Designing an antibody Fv against a bacterial VRR-NUC domain-containing protein

Target sequence: MKESEIQAQIRDYLRWTGWFVVKIHQSLGSYRGIADLYALRDGQHVWIEVKRPDGRQSEYQKRFQRDIEKHGGTYILARSVADVEHLAGEKQLQLDRR

Starting Fv, with heavy chain (HC) and light chain (LC) each numbered sequentially: VH: QVQLVQSGAEVKKPGSSVKVSCKASGGTFRNYAISWVRQAPGQGLEWMGGIIPINGITNYAQKFQGRVTITADESTSTAYMELSSLRSEDTAVYYCARGDEPYTFDFAIWGQGTMVTVSS VL: DIQMTQSPSTLSASVGDRVTITCRASRDVDNYLAWYQQKPGKAPKLLIYLANSLESGVPSRFSGSGSGTEFTLTISSLQPDDFATYYCQQETNALILTFGGGTKVEIK

Computed backbone of the complex, before any changes:
Amino acid sequence: MKESEIQAQIRDYLRWTGWFVVKIHQSLGSYRGIADLYALRDGQHVWIEVKRPDGRQSEYQKRFQRDIEKHGGTYILARSVADVEHLAGEKQLQLDRR
Amino acid sequence: QVQLVQSGAEVKKPGSSVKVSCKASGGTFRNYAISWVRQAPGQGLEWMGGIIPINGITNYAQKFQGRVTITADESTSTAYMELSSLRSEDTAVYYCARGDEPYTFDFAIWGQGTMVTVSS
Amino acid sequence: DIQMTQSPSTLSASVGDRVTITCRASRDVDNYLAWYQQKPGKAPKLLIYLANSLESGVPSRFSGSGSGTEFTLTISSLQPDDFATYYCQQETNALILTFGGGTKVEIK
């Protein structure tokens, strides 16, 4: 499965479960190593780097992760939707968000 | 081979409700999004809503909000769609559908369809 | 809601013709667009997902292109089995999924 297909599945799952999800398009001026996705729900922020099962973070991506975590943020390296399934939380909380 | 098998055709009076079942076989159920799509005679496809069984989270098209309830039972690998306050305009074939991959919404697998006729 | 507009609504063609169907979205849907084929009395069949990815078992004469707001389904050489109605579907926001109005491909 292509990395882009994995990313689409993760984005769809998170949106379905109540997250506001932004796809990060790298350009000149982007923070080097920035994650692929940013998700926000009820004041919670998550950065998600998407990789194929055999993919590795670059050194810039590792630095971004460390900087996020150092400042109390949440960073997930995801290789499938299974790595983000827990972000749905409890059913009752999600049902009220529509 | 994954299959979605739906309950049989129904004839209903205006103002009543209908509940259509969609039984999945041949694979895992809990992590696949199940959607309901209807098609009135001679008309196009209309998405009604869907559910992810693992967490029970549903989303509905605004047109059906308040009239449709979608549920899933993991123990029987069955999804249900209930549409209330039926009108003649609700006469349609109702399909359940899911993706080939977990949590996807490009519907590779469809049920056979359930005709619901609403007549006075 | 994102509205999906298909054109033409009906198309007459002969076996061997190159057929092109257009789908336009009211807002940018990136590449989150699928194409379906439906024959009378049958459930729809997925042809293309993510704008240009061919579903397993679909003949290679089918192809998809486009991104953003304009998408095209192409049948390079129409076959007798291809006379059907075709629908596009967007999934940009998984909360709201929208189909186009359909394009009926008829024998000339």
């Amino acid at each position: 499965m292509k990395e882009s297909e994995i990313q689409a599945q993760i984005r769809d799952y998170l949106r379905w479960t109540g997250w506001f999800v932004v796809k990060i398009h790298q350009s000149l001026g982007s923070y080097r190593g920035i994650a692929d996705l940013y998700a926000l729900r009820d004041g919670q922020h998550v950065w998600i780097e998407v990789k194929r099962p055999d993919g590795r973070q670059s050194e810039y991506q590792k630095r971004f992760q460390r900087d996020i975590e150092k400042h109390g943020g949440t960073y997930i390296l995801a290789r499938s939707v299974a790595d983000v399934e827990h972000l749905a939380g409890e059913k009752q909380l999600q049902l009220d968000r529509r | 081979q994954v299959q979605l098998v739906q309950s049989g055709a129904e004839v209903k009076k205006p103002g009543s409700s209908v509940k259509v079942s969609c039984k999945a076989s041949g694979g895992t159920f809990r992590n696949y999004a199940i959607s309901w799509v209807r098609q009135a005679p001679g008309q196009g496809l209309e998405w009604m809503g869907g559910i992810i069984p693992i967490n029970g989270i549903t989303n509905y098209a605004q047109k059906f909000q308040g009239r449709v309830t979608i549920t899933a039972d993991e123990s029987t690998s069955t999804a249900y769609m209930e549409l209330s306050s039926l009108r003649s305009e609700d006469t349609a074939v109702y399909y359940c559908a899911r993706g080939d991959e977990p949590y996807t919404f490009d519907f590779a697998i469809w049920g056979q369809g359930t005709m619901v006729t609403v007549s006075s | 809601d994102i509205q999906m507009t298909q054109s033409p609504s009906t198309l007459s063609a002969s076996v061997g013709d190159r057929v092109t169907i257009t789908c336009r979205a009211s807002r940018d849907v990136d590449n989150y667009l699928a194409w379906y084929q439906q024959k009378p009395g049958k459930a729809p069949k997925l042809l293309i997902y993510l704008a240009n990815s061919l579903e397993s078992g679909v003949p290679s004469r089918f192809s998809g292109s486009g991104s953003g707001t304009e998408f095209t389904l192409t049948i390079s050489s129409l076959q007798p089995d291809d006379f059907a109605t075709y629908y596009c579907q967007q999934e940009t926001n998984a909360l709201i999924l929208t189909f186009g109005g359909g394009t009926k491909v008829e024998i000339k």

All structures and binding changes here are computed predictions rather than experimental observations.

Round 1. HC G56P scores below the starting design, which remains the baseline. This CDR-H2 glycine has no lasting contact with the target, yet with proline there the model cannot place the antibody reliably. Proline restricts backbone angles, so the loop may need a shape that glycine allows and proline does not.

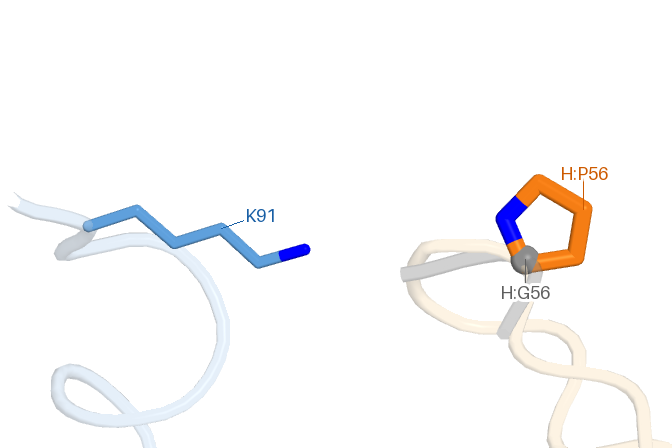
HC G56P near target K91, with the old side chain in gray, the new one in orange and target residues in blue. Dashes in these pictures mark polar contacts in a single prediction; the description keeps to bonds found in a majority of the models.

Round 2. HC N31R/F105L scores above the baseline and replaces it. In CDR-H1, N31 made no stable contact, whereas arginine forms a salt bridge with target E85. In CDR-H3, F105 lay against target D12 and W16, and the smaller leucine keeps only W16. HC P102 gains a backbone hydrogen bond to target Q9, and LC Y49 and L50 settle against target E5 and A8. The HC N55 bond to target Y13 and the LC A94 contact with target D12 disappear. The new charge pair is a plausible benefit, but neither mutation is tested alone.

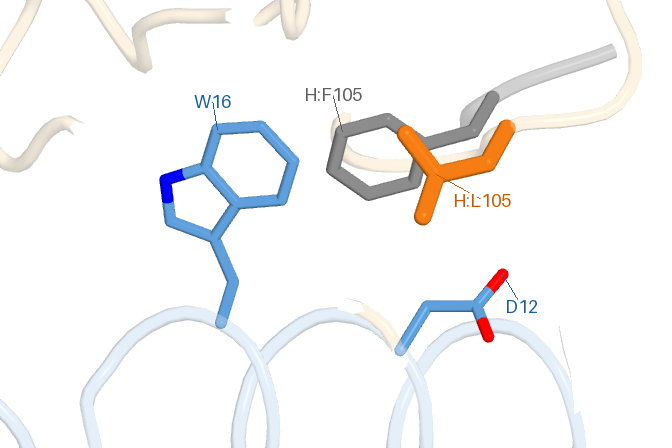
HC F105L with target D12 and W16.

Round 3. LC A94G also scores above the baseline and is kept. The CDR-L3 alanine only grazed target R15, and glycine grazes R15 and W16. Such faint contacts do not explain the gain, though losing the methyl group might let the loop sit more comfortably.

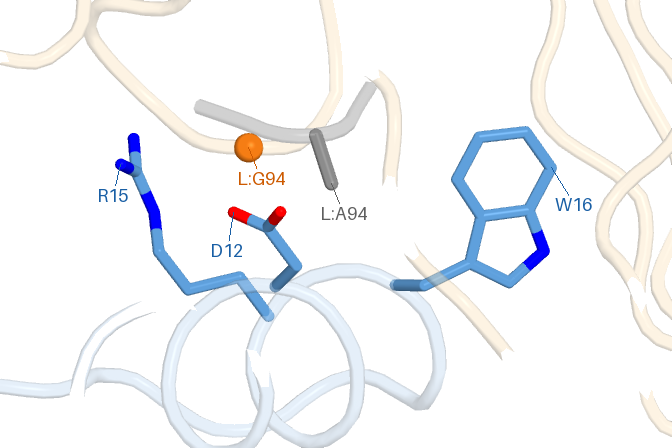
LC A94G beside target D12, R15 and W16.

Round 4. With LC T92Y, the design scores below the baseline. The CDR-L3 threonine made a backbone hydrogen bond to target R15. Tyrosine preserves it, adds one to target R11 and rests against R15. Aromatic rings often suit arginine, so the contacts give no clear reason for the drop. Threonine stays.

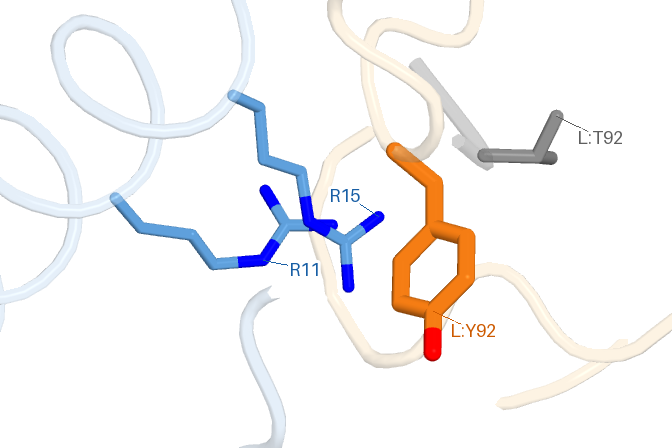
LC T92Y with target R11 and R15.

Round 5. LC E91T scores below the baseline and is dropped. The CDR-L3 glutamate sat close to target D12, putting two negative charges together. Threonine removes that pairing and hydrogen bonds to target R11 through both backbone and side chain, while LC L95 gains contact with target W16. This all looks favorable, which leaves the result unexplained.

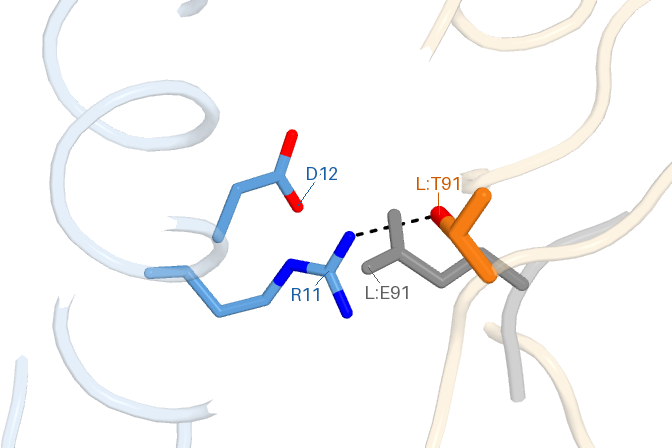
LC E91T near target R11 and D12.

Round 6. HC I57L scores far below the baseline, so isoleucine is retained. In CDR-H2, I57 lay against target W16 and T17 and made a backbone hydrogen bond to W16. Leucine holds only T17. HC W47 also loses contact with target W16, and HC N59 loses its bond to that residue's backbone. The likely cost is this wider loosening around the tryptophan, rather than leucine as such.

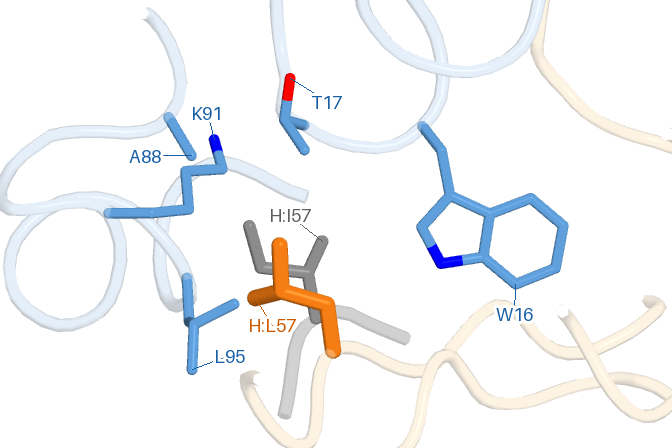
HC I57L with target W16, T17, A88, K91 and L95.

Round 7. HC P102T is discarded after scoring far below the baseline. This CDR-H3 position keeps its backbone hydrogen bond to target Q9, but the surroundings shift. HC R30 pairs with target E85, HC R31 meets target Y13 and HC A33 meets target W16. Meanwhile HC I57 and N59 lose their hydrogen bonds to W16, and I57 no longer lies against it. Proline probably holds the loop in a shape that supports those contacts.

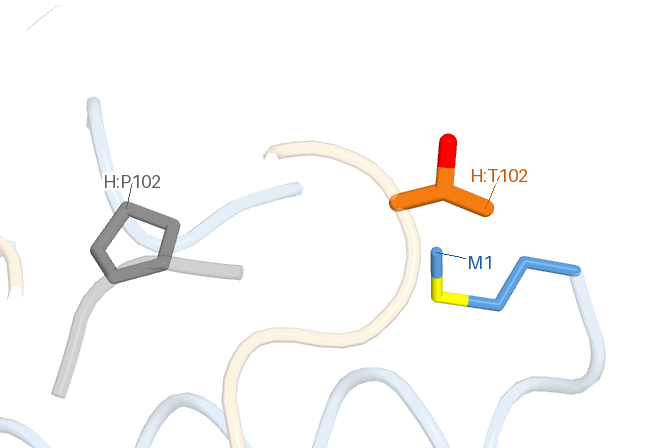
HC P102T near target M1, with the old binder laid onto the new pose.

Round 8. LC Y49S/N93R scores well below the baseline, and neither mutation is kept. Framework Y49 both touched and hydrogen bonded to target E5, which the short serine fails to engage. CDR-L3 position 93 only brushes target R15, before and after. The HC P102 bond to target Q9 goes, as do the contacts of LC Y32 with target A8 and LC L50 with target E5. Gains elsewhere, including an LC Y32 bond to target R11, do not compensate. Losing the tyrosine is a likely cause, though an arginine near target R15 could also hurt.

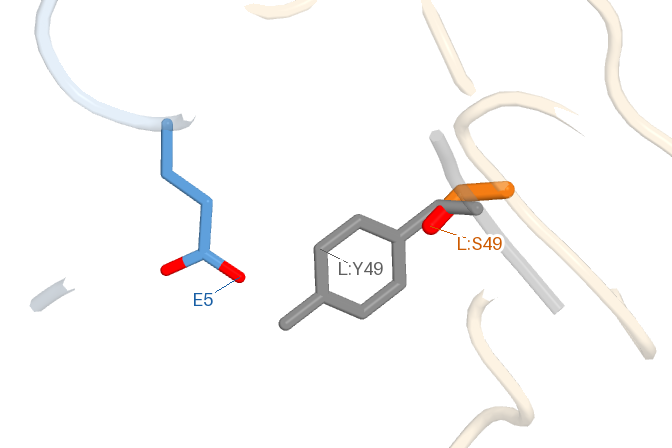
LC Y49S with target E5.

Round 9. For HC Y103G, the design scores far below the baseline, which stands. The CDR-H3 tyrosine lay against target Y13, V81 and E85 and hydrogen bonded to E85. With glycine, the model finds no dependable binding arrangement. Tyrosine seems well suited here because its ring covers nonpolar surface while its hydroxyl can serve the acid.

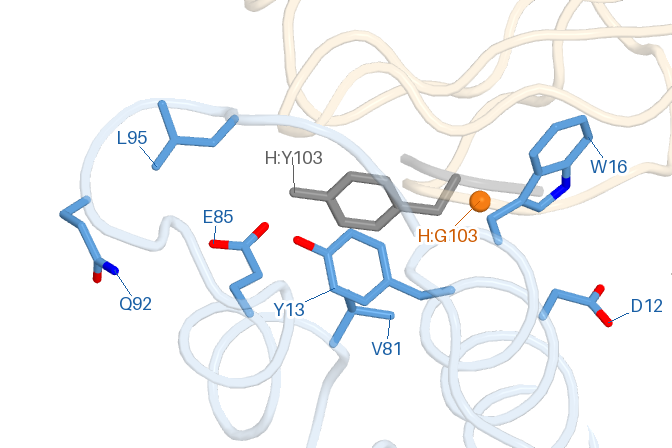
HC Y103G with target residues including Y13, V81 and E85.

Round 10. HC E101Q with LC T92Y/L95P scores above the baseline, and all three are carried forward. CDR-H3 position 101 loses its charge but still touches target M1. In CDR-L3, Y92 trades the threonine's backbone bond to target R15 for one to R11 and leans against R11. P95 sits against target R15 and W16, which leucine only skimmed. LC N93 and G94 now hydrogen bond to R15, although HC D106 comes near the like-charged target D12. T92Y failed alone in round 4, so its effect may depend on its partners. Proline could be reshaping the loop, but its share cannot be separated.

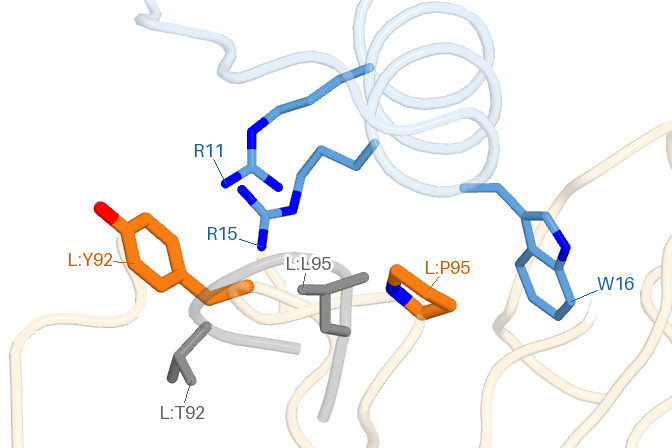
LC T92Y/L95P with target R11, R15 and W16.

Round 11. LC E91T, tried on this design, scores above the baseline and is adopted. Again it takes a negative charge away from target D12, but threonine now only lightly touches target R11 and D12. Relief of repulsion is a reasonable guess, yet the same relief did not pay in round 5. The altered CDR-L3 may account for the difference.

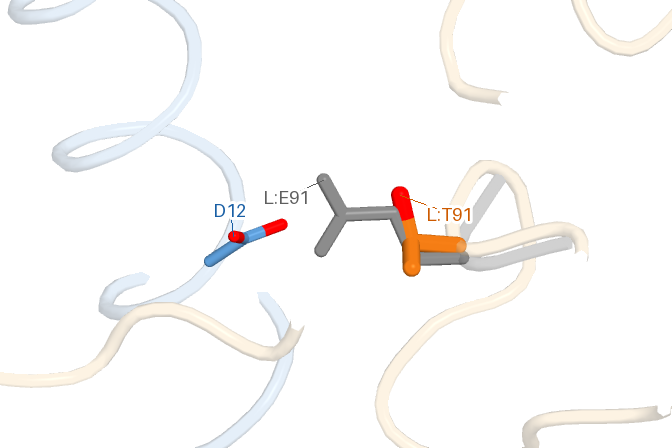
LC E91T beside target D12.

Round 12. HC I57L now scores about level with the baseline, and isoleucine stays. Leucine gives up close contact with target W16 and K91 but keeps T17 and the backbone hydrogen bond to W16. Unlike in round 6, HC W47 and N59 hold their contacts. This suggests that the network around the tryptophan matters more than the choice between these isomers.

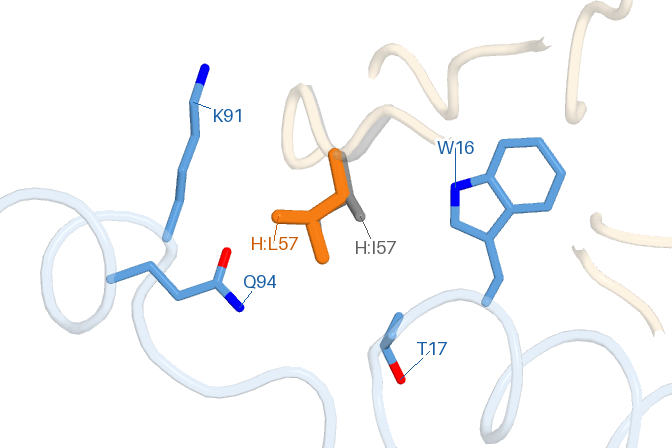
HC I57L with target W16, T17, K91 and Q94.

Round 13. LC T91S roughly ties the baseline and is not taken up. Serine, like threonine, makes only glancing contact with target R11 and D12. LC N93 loses its bond to target R15 and HC R30 approaches the like-charged target R98, with no clear cost. Either small, neutral side chain appears acceptable in this version of the loop.

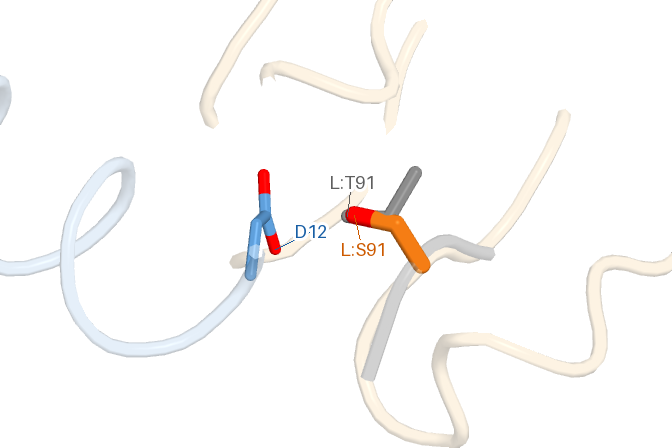
LC T91S beside target D12.

Round 14. HC R30W/N55V scores about the same as the baseline, which is retained. In CDR-H1, R30 hardly reached target L95, while tryptophan lies against target R98. In CDR-H2, N55 touched target K91 and Q92 and hydrogen bonded to Q92, whereas valine touches K91 and L95. HC I54 and E74 also engage target R98, the latter through a salt bridge, and HC A33 meets target W16. The added contacts may simply offset the lost bond, or the target's tail may contribute little.

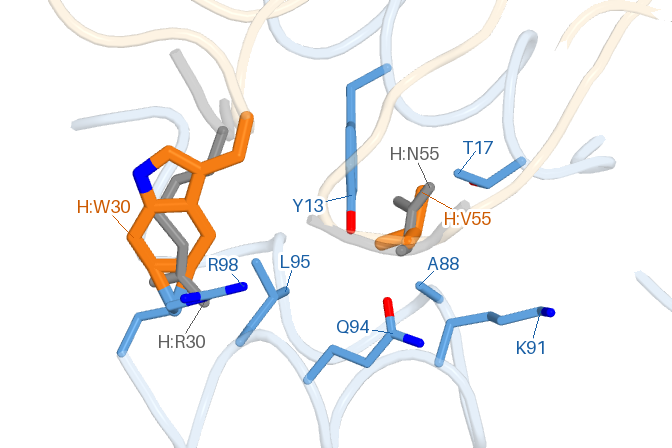
HC R30W/N55V with target residues including K91, L95 and R98.

Round 15. HC S35G makes no clear difference and is left out. The CDR-H1 serine sat at the fringe of target W16, and glycine has no consistent contact. That marginal touch apparently adds little.

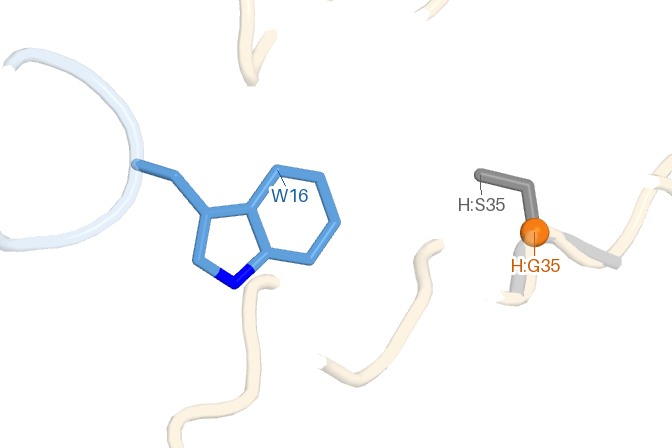
HC S35G near target W16.

Round 16. HC R30H scores on a par with the baseline, so arginine remains. Its faint contact with target L95 vanishes, and histidine makes no lasting replacement. Together with round 14, this points to a tolerant CDR-H1 position at the interface's edge.

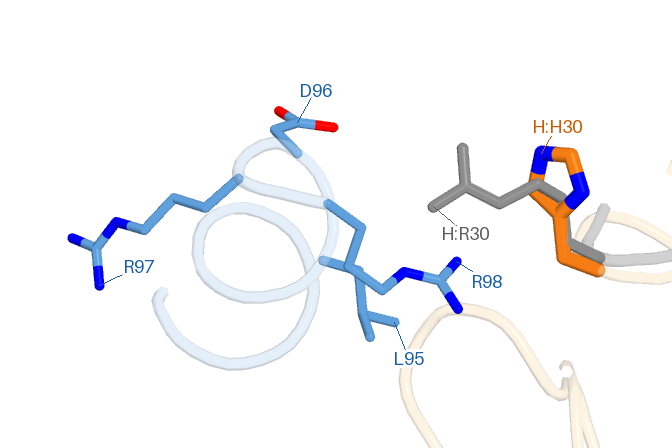
HC R30H near target L95, D96, R97 and R98.

Round 17. LC Y92F comes out even with the baseline, and tyrosine is kept. Phenylalanine preserves both the contact with target R11 and the backbone hydrogen bond to it. The hydroxyl therefore looks dispensable at this CDR-L3 position.

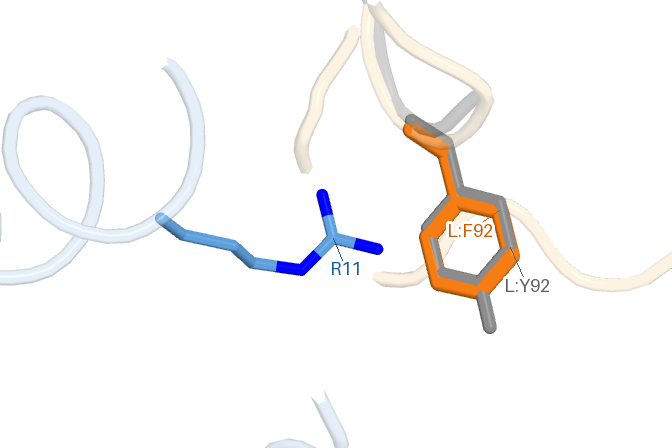
LC Y92F with target R11.

Round 18. HC G50S/I57Y scores below the baseline and is rejected. Both CDR-H2 replacements lie against target W16, which G50 only brushed, but Y57 loses the isoleucine's backbone bond to W16 and its contacts with target T17 and K91. HC A33 and Y103 gain contacts with target W16 while HC W47 and N59 lose theirs, and HC N55 loses its bond to target Q92. The extra bulk may disturb the tryptophan's seat, though neither mutation can be blamed individually.

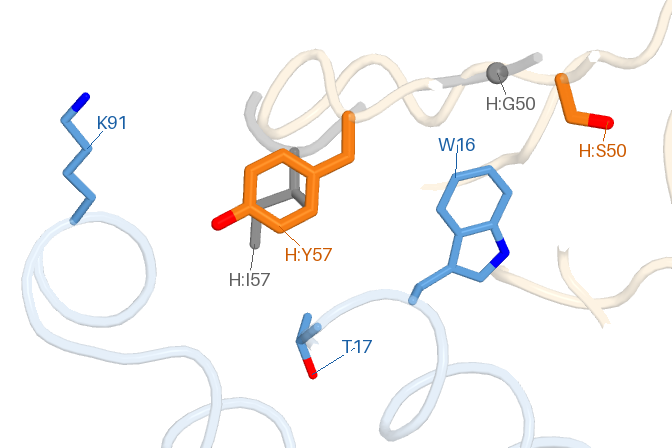
HC G50S/I57Y with target W16, T17 and K91.

The best design is the baseline from round 11, carrying HC N31R/E101Q/F105L and LC E91T/T92Y/A94G/L95P. It scores far above the start, and its interface is predicted with confidence.

Final sequence: VH: QVQLVQSGAEVKKPGSSVKVSCKASGGTFRRYAISWVRQAPGQGLEWMGGIIPINGITNYAQKFQGRVTITADESTSTAYMELSSLRSEDTAVYYCARGDQPYTLDFAIWGQGTMVTVSS VL: DIQMTQSPSTLSASVGDRVTITCRASRDVDNYLAWYQQKPGKAPKLLIYLANSLESGVPSRFSGSGSGTEFTLTISSLQPDDFATYYCQQTYNGPILTFGGGTKVEIK

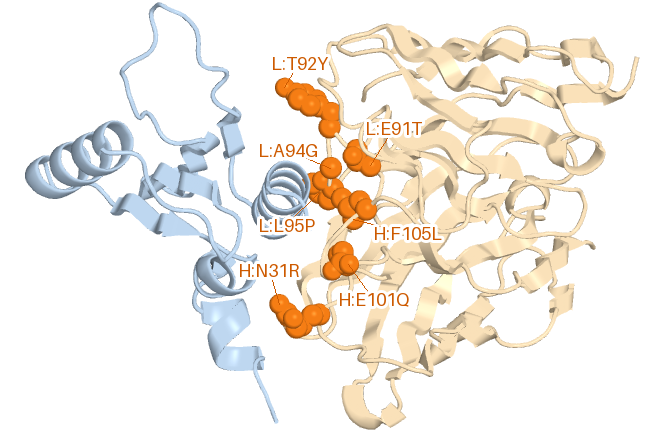
The final complex, with the target in pale blue, the binder in pale orange and side chains that differ from the start as orange spheres.

The predictions favor a binder built around target W16. Nonpolar side chains at HC W47, I52, I57 and L105 and LC P95 surround it, with hydrogen bonds from the HC I57 backbone and from HC N59. Designs that lose both bonds score below their baselines, even when they touch W16 in new ways.

They also favor tyrosine at HC 103 against target Y13, V81 and E85, a nearby arginine at HC 31 to pair with E85, and proline at HC 102. On the light chain, the preferred design has Y49 at target E5, D30 paired with target K23, an aromatic residue at 92 against target R11, and N93 and G94 bonding to target R15. With that CDR-L3 in place, a small neutral residue at LC 91 is predicted to suit target D12 better than glutamate.

The modelled results argue against proline at HC 56, stripping the rings from HC 103 or LC 49, and adding bulk at HC 50 and 57 together, although the LC 49 evidence comes from a paired mutation. Changes at HC 30 and 35 offer little. Several mutations fare differently as the rest of the design changes, so each is best judged in the sequence that will carry it.